# Shaping an antibody Fv against a cold-shock protein

How should an antibody cover a surface where exposed aromatic rings lie among charged side chains? The rings invite nonpolar packing, but burying the neighbouring charges is costly unless they find polar partners. That is the problem posed by this site on CspA, an archaeal cold-shock DNA-binding domain-containing protein.

Target: MPQGTVKWFNRVKGFGFIEKEDGNDVFVHKSDVSGTIDEGDEVEYELGESPDGRACATNVSKVE

Starting Fv: VH: QVQLVQSGAEVKKPGASVKVSCKAFGYTFTDDDMHWVRQAPGQGLEWVGWIDPADGNTNYAQKFQGRVTMTRDTSISTAYMELSRLRSDDTAVYYCARNNIYWRKSDIWGQGTMVTVSS VL: DIQMTQSPSSVSASVGDRVTIACRASESVRDFLNWYQQRPGKAPQLLIYAASTLQSGVPSRFSGSGSGTDFTLTINSLQPEDFATYYCQQALGSNDTFGGGTKLEIK

Computed backbone of the complex, before any changes:
């Protein structure tokens, strides 16, 4: 599974960005996260698409 | 079709409370956030806050903290906004709007509810 | 809160003109910038989201550009039905702040 770092996360709205290994960002919403994530966390994820077509990270979880 | 239908106009005295309802049709109520936006006569749009209908989580603009409460009843696909300790500068049209949780856009708006606060 | 400054506050133009409206954020909002049209007596309607993406059903004469702090809404070949007030809104911060609006009057 791809790994990245949570670049930024808005705790109030429950969304943020994961920096991928290639340096590009991907959107993440809390509904696609197992557990909690914060800025600086290492995560594993899958690349996916929201129901309305936004590229996003899915099945996101912290790497232990 | 997809629409939001709001409760009717209200006239209130200063110090009272008002509760505006917003019923959703034609989409899964819990899939998106519900935003509340107001507009005083002749003025611009002012964001009041939002509720996540799935878990009831809320976030309010700071000027409304302590005076606004947003709730929902998922069994009837209805969101509510209650504003307490009303004063004359709360006179406005209050809108609900569906806000997409991925694109962060308000693509469906209710018709608006006029709330008039007068002595 | 992120402050949104919108200019001009009003503009008069003729049918067929090109009109440009500016919106500036006090800090970066990345591409989380929406544009709404509000006709007199009506609820706002979404025109543009993600700074430059046209909402389904919106005429192609509307376009948006910009990222970060500086954004522009452009209306090419102005039509009589475009008489309205236009608002930008940032959707990145904790508070979804609107610009002050631009009233477009058709000569």
């Amino acid at each position: 599974m791809p790994q990245g770092t949570v670049k930024w996360f808005n705790r109030v709205k429950g969304f943020g960005f994961i920096e991928k290994e290639d340096g590009n960002d991907v959107f993440v919403h809390k509904s696609d996260v197992s557990g909690t994530i914060d800025e600086g966390d290492e995560v594993e994820y899958e690349l996916g698409e929201s129901p309305d077509g936004r590229a996003c990270a899915t099945n996101v979880s912290k790497v232990e | 079709q997809v629409q939001l239908v709001q409760s009717g106009a209200e006239v209130k005295k200063p110090g009272a409370s008002v509760k505006v309802s917003c019923k959703a049709f034609g989409y899964t109520f819990t899939d998106d956030d519900m935003h509340w936006v107001r507009q005083a006569p002749g003025q611009g749009l002012e964001w009041v806050g939002w509720i996540d209908p799935a878990d009831g989580n809320t976030n309010y603009a700071q000027k409304f903290q302590g005076r606004v409460t947003m709730t929902r009843d998922t069994s009837i696909s209805t969101a509510y906004m209650e504003l307490s300790r009303l004063r004359s500068d709360d006179t406005a049209v209050y809108y609900c709007a569906r806000n997409n949780i991925y694109w962060r856009k308000s693509d469906i708006w209710g018709q608006g509810t006029m709330v008039t606060v007068s002595s | 809160d992120i402050q949104m400054t919108q200019s001009p506050s009003s503009v008069s133009a003729s049918v067929g003109d090109r009109v440009t409206i500016a919106c500036r954020a006090s800090e970066s909002v990345r591409d989380f910038l929406n544009w709404y049209q509000q006709r007199p007596g009506k609820a706002p309607q979404l025109l543009i989201y993600a700074a430059s993406t046209l909402q389904s059903g919106v005429p192609s004469r509307f376009s948006g550009s910009g990222s970060g702090t500086d954004f522009t809404l452009t209306i090419n070949s102005l039509q009589p039905e475009d008489f309205a007030t236009y608002y930008c809104q940032q959707a990145l911060g904790s508070n979804d702040t609107f610009g002050g609006g631009t009233k477009l009057e058709i000569k």

Nothing here is measured: all structures and effects on binding are a model's predictions. Numbering runs sequentially along each chain rather than following an antibody scheme, and binder residues are marked VH or VL.

The target's strands display W8, F15, F17, F27 and H29, while its loops supply V12, K13, K30, D32 and D52. Each round changes the parent, the best design so far, and is judged against it.

## Round 1: VH Y102E; VL L92F, S94V

Problem. What happens when a CDR-H3 tyrosine becomes glutamate and CDR-L3 grows more hydrophobic?

Solution. The modelled interface deteriorates sharply. In the parent, VH Y102 rests against target F27, H29, S50, P51 and R54 and hydrogen-bonds to target D32. VL L92 covers target W8 and F15, and VL S94 meets target V12. The variant cannot be placed reliably. Trading the ring for an acid near target D32 is a plausible cause, though it is not isolated.

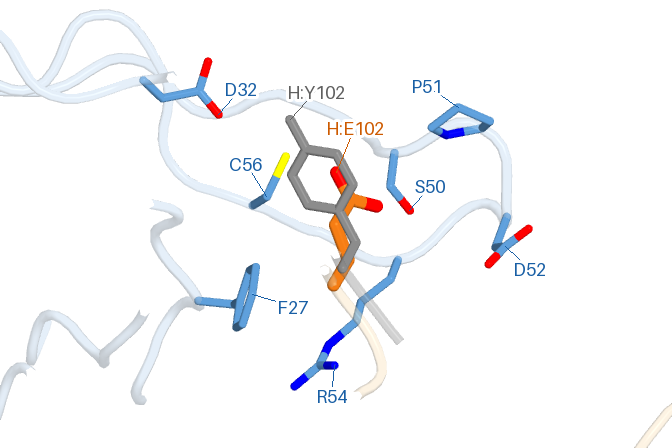
VH Y102E near target F27, D32 and R54, with the old side chain gray, the new one orange and target residues blue. The close-ups each come from a single predicted structure, whose polar contacts are dashed; the text counts only contacts that most of the models share.

## Round 2: VH Y102S, R104D

Problem. How does CDR-H3 fare with a smaller hydroxyl residue and a reversed charge?

Solution. The pair is predicted to be strongly deleterious, and no dependable pose emerges. The parent's VH R104 lies against target F15, close to the similarly charged target K13. Aspartate could relieve that repulsion, but both new side chains are probably too short to preserve the packing.

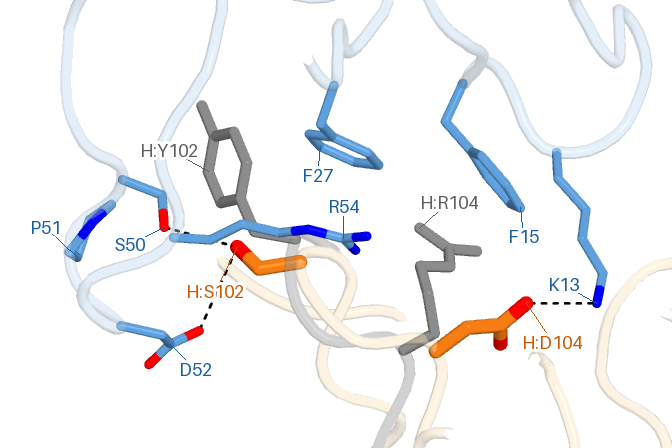
VH Y102S and R104D with target K13, F15 and F27.

## Round 3: VH I101V; VL G93A, S94D

Problem. What comes of trimming a carbon from CDR-H3 while adding a methyl group and an acid to CDR-L3?

Solution. These changes are predicted to be neutral, so the parent stays. VH V101 touches target H29 as isoleucine does, and VL A93 keeps the backbone hydrogen bond to target K13. VL D94 remains against target V12 and adds a hydrogen bond to target N10, without evident net gain.

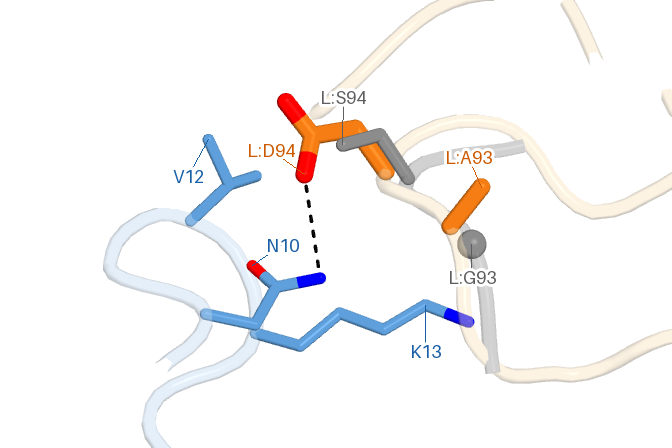
VL S94D and G93A beside target N10, V12 and K13.

## Round 4: VH N100D, I101V; VL G93A, S94D

Problem. What if the same set also turns a CDR-H3 amide into an acid?

Solution. The combination is predicted to be harmless, but it does not displace the parent. VH N100 hydrogen-bonds to target D52, whereas VH D100 puts a like charge beside it. The other changed residues behave as in round 3, which suggests that this hydrogen bond contributes little.

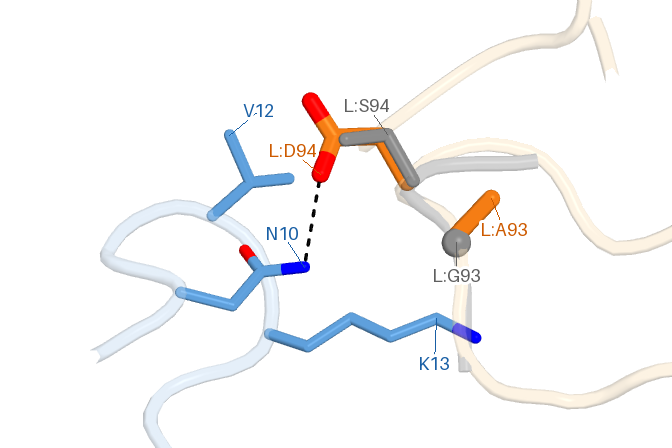
VL S94D and G93A with target N10, V12 and K13.

## Round 5: VH Y102V, R104N

Problem. How do a branched hydrocarbon and a neutral amide serve in CDR-H3?

Solution. This variant is far inferior by the score, and its placement is uncertain. Valine lacks both the ring that meets target F27 and H29 and a hydroxyl for target D32. Asparagine may also fall short of target F15. Hydrophobicity alone seems insufficient at VH 102.

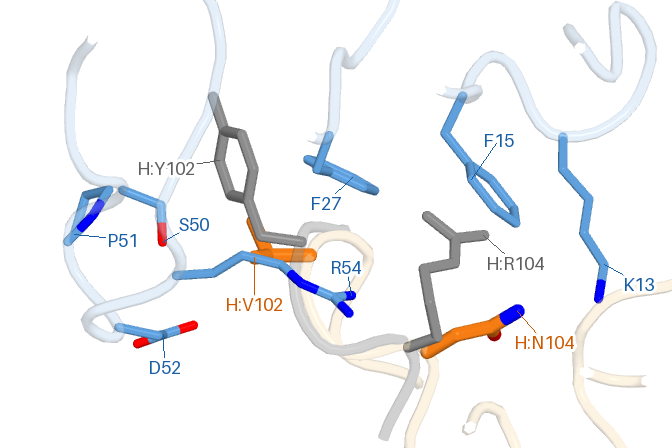
VH Y102V and R104N near target K13, F15 and F27.

## Round 6: VH Y102H; VL R30K, F32W

Problem. What follows from exchanging ring for ring and base for base in CDR-H3 and CDR-L1?

Solution. The exchanges are predicted to be very harmful. The parent's VL R30 touches target F17 and forms a salt bridge with target D25, while VL F32 sits among target F15, F17, F27 and R54. Exact size and shape may matter here, but without a trustworthy pose the cause stays open.

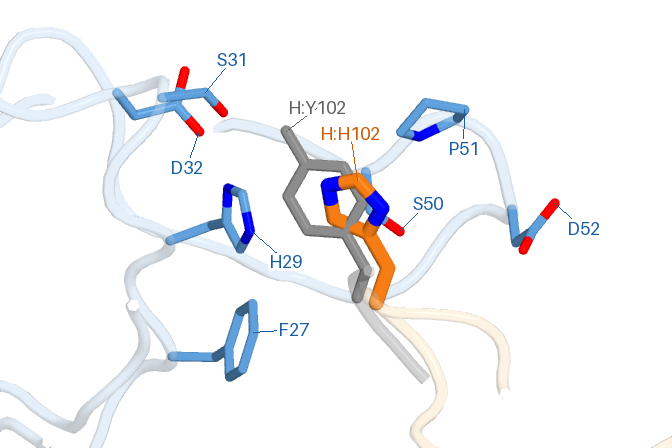
VH Y102H among target F27, H29, S31 and D32.

## Round 7: VH Y102E, R104K

Problem. How does the glutamate fare when paired with a lysine in CDR-H3?

Solution. Again the modelled interface deteriorates greatly, with no reliable pose. Lysine preserves the positive charge of VH R104, so the more drastic change is the loss of tyrosine beside target F27 and D32. Together with round 1, this points toward VH Y102E.

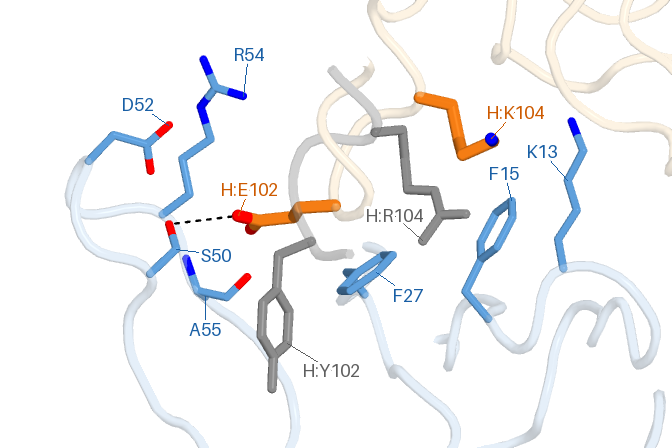
VH Y102E and R104K with target K13, F15, F27 and D52.

## Round 8: VH I101V, Y102I; VL F32D, G93W

Problem. What happens when CDR-H3 and CDR-L1 each give up a ring and CDR-L3 acquires one?

Solution. The set is predicted to be severely deleterious, and its contacts cannot be assigned confidently. It removes both rings that meet target F27 in the parent. Tryptophan might also crowd the spot where the backbone of VL G93 bonds to target K13.

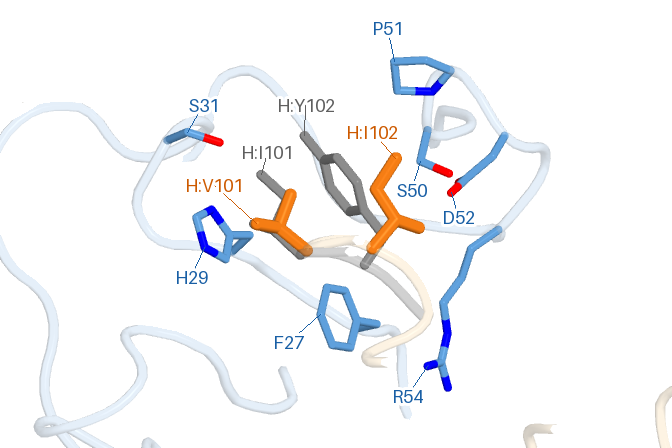
VH Y102I and I101V, laid onto the parent's pose, near target F27, H29 and P51.

## Round 9: VH R104Q; VL A91S, L92F, S94D

Problem. What results from neutralizing a CDR-H3 arginine while giving CDR-L3 a hydroxyl, a ring and an acid?

Solution. The modelled interface improves, and all four changes enter the new parent. VH Q104 still rests on target F15 but no longer sets a positive charge near target K13. VL S91 retains the backbone bond to that lysine. VL F92 keeps target W8 and the backbone bond to target N10 while giving up target F15, and VL D94 adds a hydrogen bond to target N10.

Relief of repulsion with packing preserved is an attractive explanation, although no single change can take the credit.

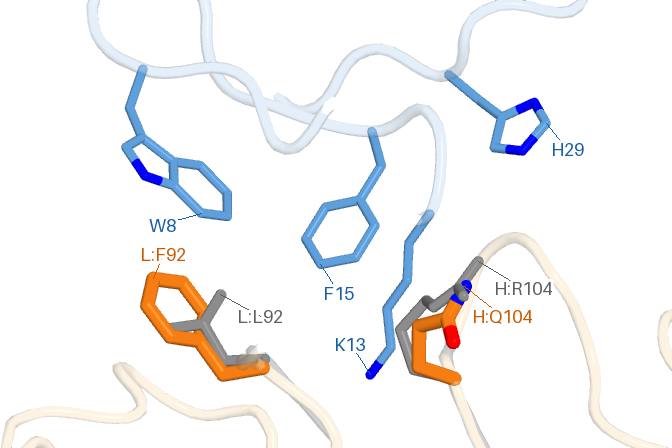
VL L92F and VH R104Q beside target W8, K13 and F15.

## Round 10: VH G56V, N100D; VL S91A, G93A

Problem. How does the parent respond to valine in CDR-H2, aspartate in CDR-H3 and two alanines in CDR-L3?

Solution. The result is about level by the score, and nothing is carried forward. VH 56 has no lasting target contact in either form, and both VL alanines maintain backbone bonds to target K13. Around target D52, effects may cancel: VH K105 gains a salt bridge, but VH D100 and D107 bring like charges close and VH W103 loses a hydrogen bond.

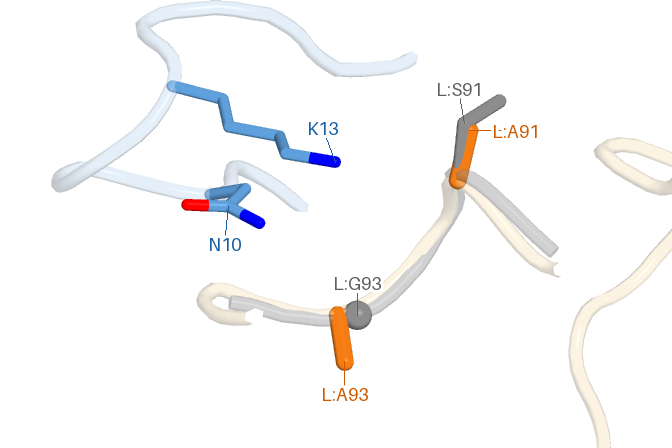
VL S91A and G93A next to target N10 and K13.

## Round 11: VH N100D, I101V

Problem. What do these two CDR-H3 changes do by themselves on the current parent?

Solution. They are predicted to be beneficial, and both are kept. VH V101 stays against target H29. VH D100 exchanges a hydrogen bond for a like charge near target D52, and VH W103 loses its bond to that side chain. However, VH K105 now pairs with target D52, and the salt bridge from VH D52 to target K30, seen in the starting design, reappears.

These ion pairs may outweigh the losses. Since both changes belong to the neutral set of round 4, their value seems to depend on context.

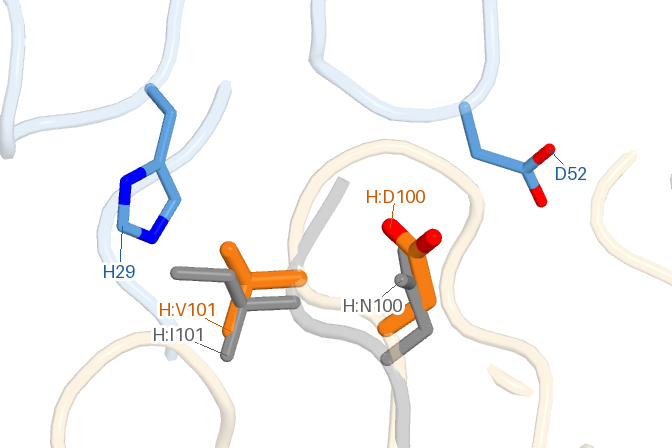
VH I101V and N100D with target H29 and D52.

## Round 12: VH V101H, Y102K; VL R30W, D96E

Problem. What comes of histidine and lysine in CDR-H3, tryptophan in CDR-L1 and a longer acid in CDR-L3?

Solution. By the score, the variant is markedly inferior. VH K102 forms a salt bridge with target D32 and still touches target H29, but loses tyrosine's contacts with target F27, S50 and P51. VH H101 only grazes target H29. VL W30 meets target K7 as well as F17, and VL E96 preserves the salt bridge to target K13. Apparently neither the new ion pair nor extra packing by VH W103 offsets the losses.

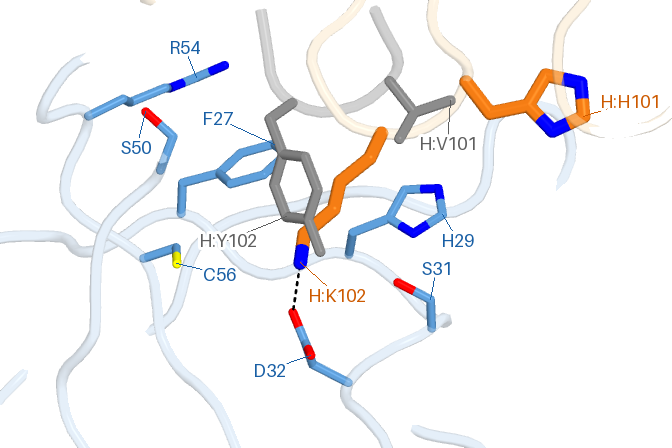
VH Y102K and V101H near target F27, H29 and D32.

## Round 13: VH D32Y; VL L33V, T53R

Problem. What is the effect of tyrosine in CDR-H1, valine in CDR-L1 and arginine in CDR-L2?

Solution. The trio is predicted to be helpful and joins the parent. None of these positions touches the target consistently, before or after, and the only new contact places VL R30 near the like charge of target K7. The contacts do not explain the gain.

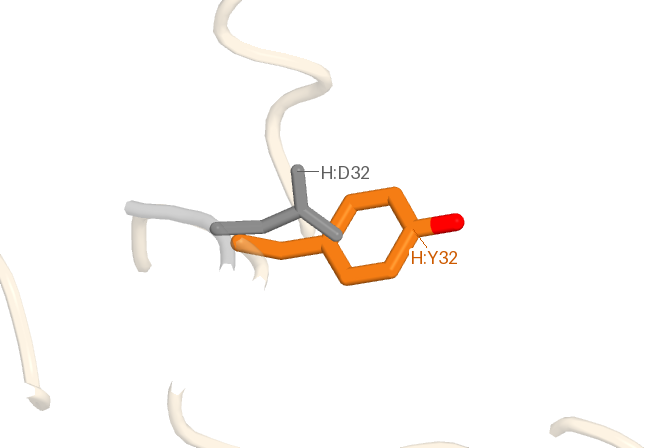
VH D32Y, with no target residue near enough to be drawn.

## Round 14: VH V101S, W103D; VL R30V, D94W

Problem. What if CDR-H3 becomes more polar while CDR-L1 and CDR-L3 become less so?

Solution. The modelled interface deteriorates badly. VH W103 lies against target D52 and R54 and bonds to the backbone of target D52; aspartate offers only a like charge there. Its neighbour VH Y102 also loses target F27 and the backbone bond to target R54, suggesting a wider disturbance of the loop.

VL V30 forfeits the salt bridge to target D25 and scarcely reaches target W8 and F17. VH S101 trades packing for a hydrogen bond to target H29, while VL W94 simply stays on target V12.

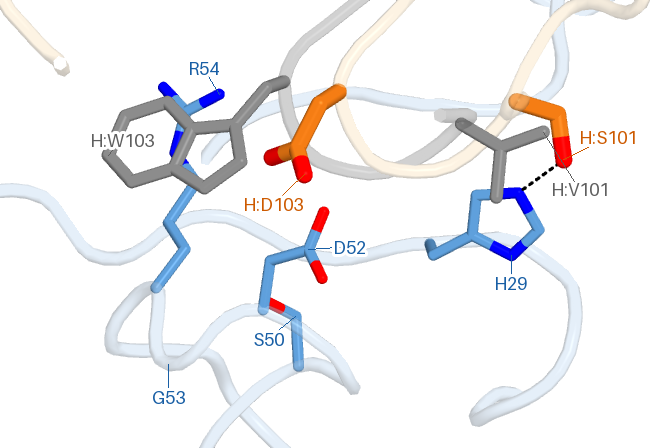
VH W103D and V101S beside target H29, D52 and R54.

## Round 15: VH N59Y; VL R30Y, S91D, D96I

Problem. What follows when tyrosines enter CDR-H2 and CDR-L1 and an acid moves within CDR-L3?

Solution. The net effect is predicted to be neutral, and the parent stands. VL I96 loses the salt bridge to target K13, but VL D91 supplies one, so the acid's location may be flexible. VH Y59 keeps contact with target V12. VL Y30 retains target W8 without arginine's attraction to target D25 or repulsion from target K7.

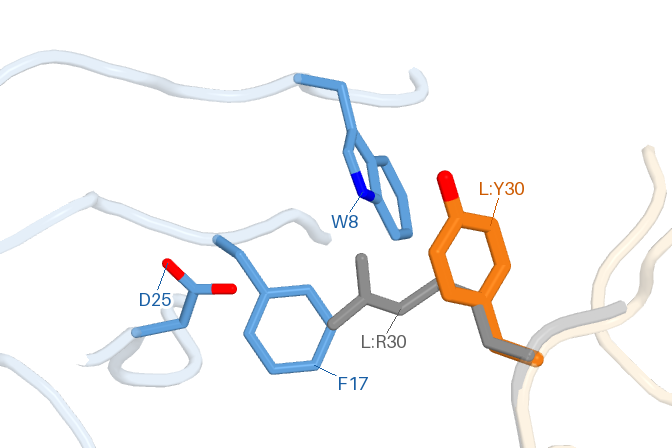
VL R30Y with target W8, F17 and D25.

## Round 16: VH N57Q, V101H, Q104V; VL S91D

Problem. How do a longer CDR-H2 amide, histidine and valine in CDR-H3, and an additional CDR-L3 acid combine?

Solution. Together they are predicted to be highly harmful. VH Q57 turns a glancing contact with target K30 into a hydrogen bond, and VH H101 and V104 still meet target H29 and F15, respectively. VL D91 gains a salt bridge to target K13, but the backbone bonds from VL 91 and 93 to that lysine disappear, as does the one from VL F92 to target N10.

Losing this network may explain the result. VL S91D is tolerated in round 15, however, where VL D96 is removed, so it cannot be blamed alone.

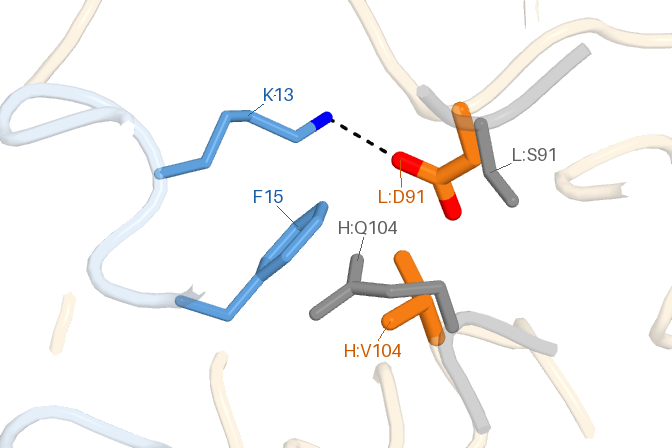
VL S91D and VH Q104V near target K13 and F15.

## The resulting design

The best design is that of round 13, far superior to the start by the score and with a confidently predicted interface. It carries VH D32Y, N100D, I101V and R104Q, together with VL L33V, T53R, A91S, L92F and S94D.

Final Fv: VH: QVQLVQSGAEVKKPGASVKVSCKAFGYTFTDYDMHWVRQAPGQGLEWVGWIDPADGNTNYAQKFQGRVTMTRDTSISTAYMELSRLRSDDTAVYYCARNDVYWQKSDIWGQGTMVTVSS VL: DIQMTQSPSSVSASVGDRVTIACRASESVRDFVNWYQQRPGKAPQLLIYAASRLQSGVPSRFSGSGSGTDFTLTINSLQPEDFATYYCQQSFGDNDTFGGGTKLEIK

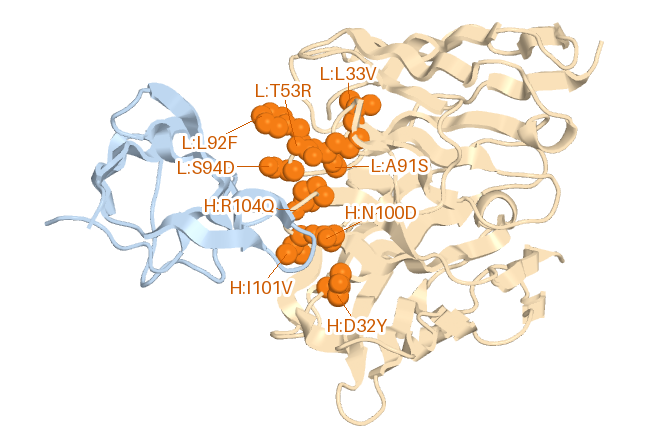
The whole final complex, with the target pale blue, the binder pale orange and side chains that differ from the start as orange spheres.

## What this target wants

The predictions favor an aromatic core. VH Y102 combines packing against target F27, H29, S50 and P51 with hydrogen bonds to target S31 and D32, and VH W103 covers target D52 and R54. VL F32 meets target F15 and F17, while VL F92 meets target W8. Every variant replacing VH Y102, VH W103 or VL F32 is far inferior by the score, although none of these is changed alone.

Around target K13, the models favor backbone hydrogen bonds from VL 91 and 93, an acidic partner such as VL D96, and neutral glutamine at VH 104 reaching target F15. Elsewhere they favor valine or isoleucine at VH 101 against target H29, with salt bridges from VH D52 to target K30 and from VH K105 to target D52.

They argue against swapping the central rings for small, aliphatic or charged residues, and against gaining a salt bridge at the expense of broad packing or the backbone bonds of CDR-L3.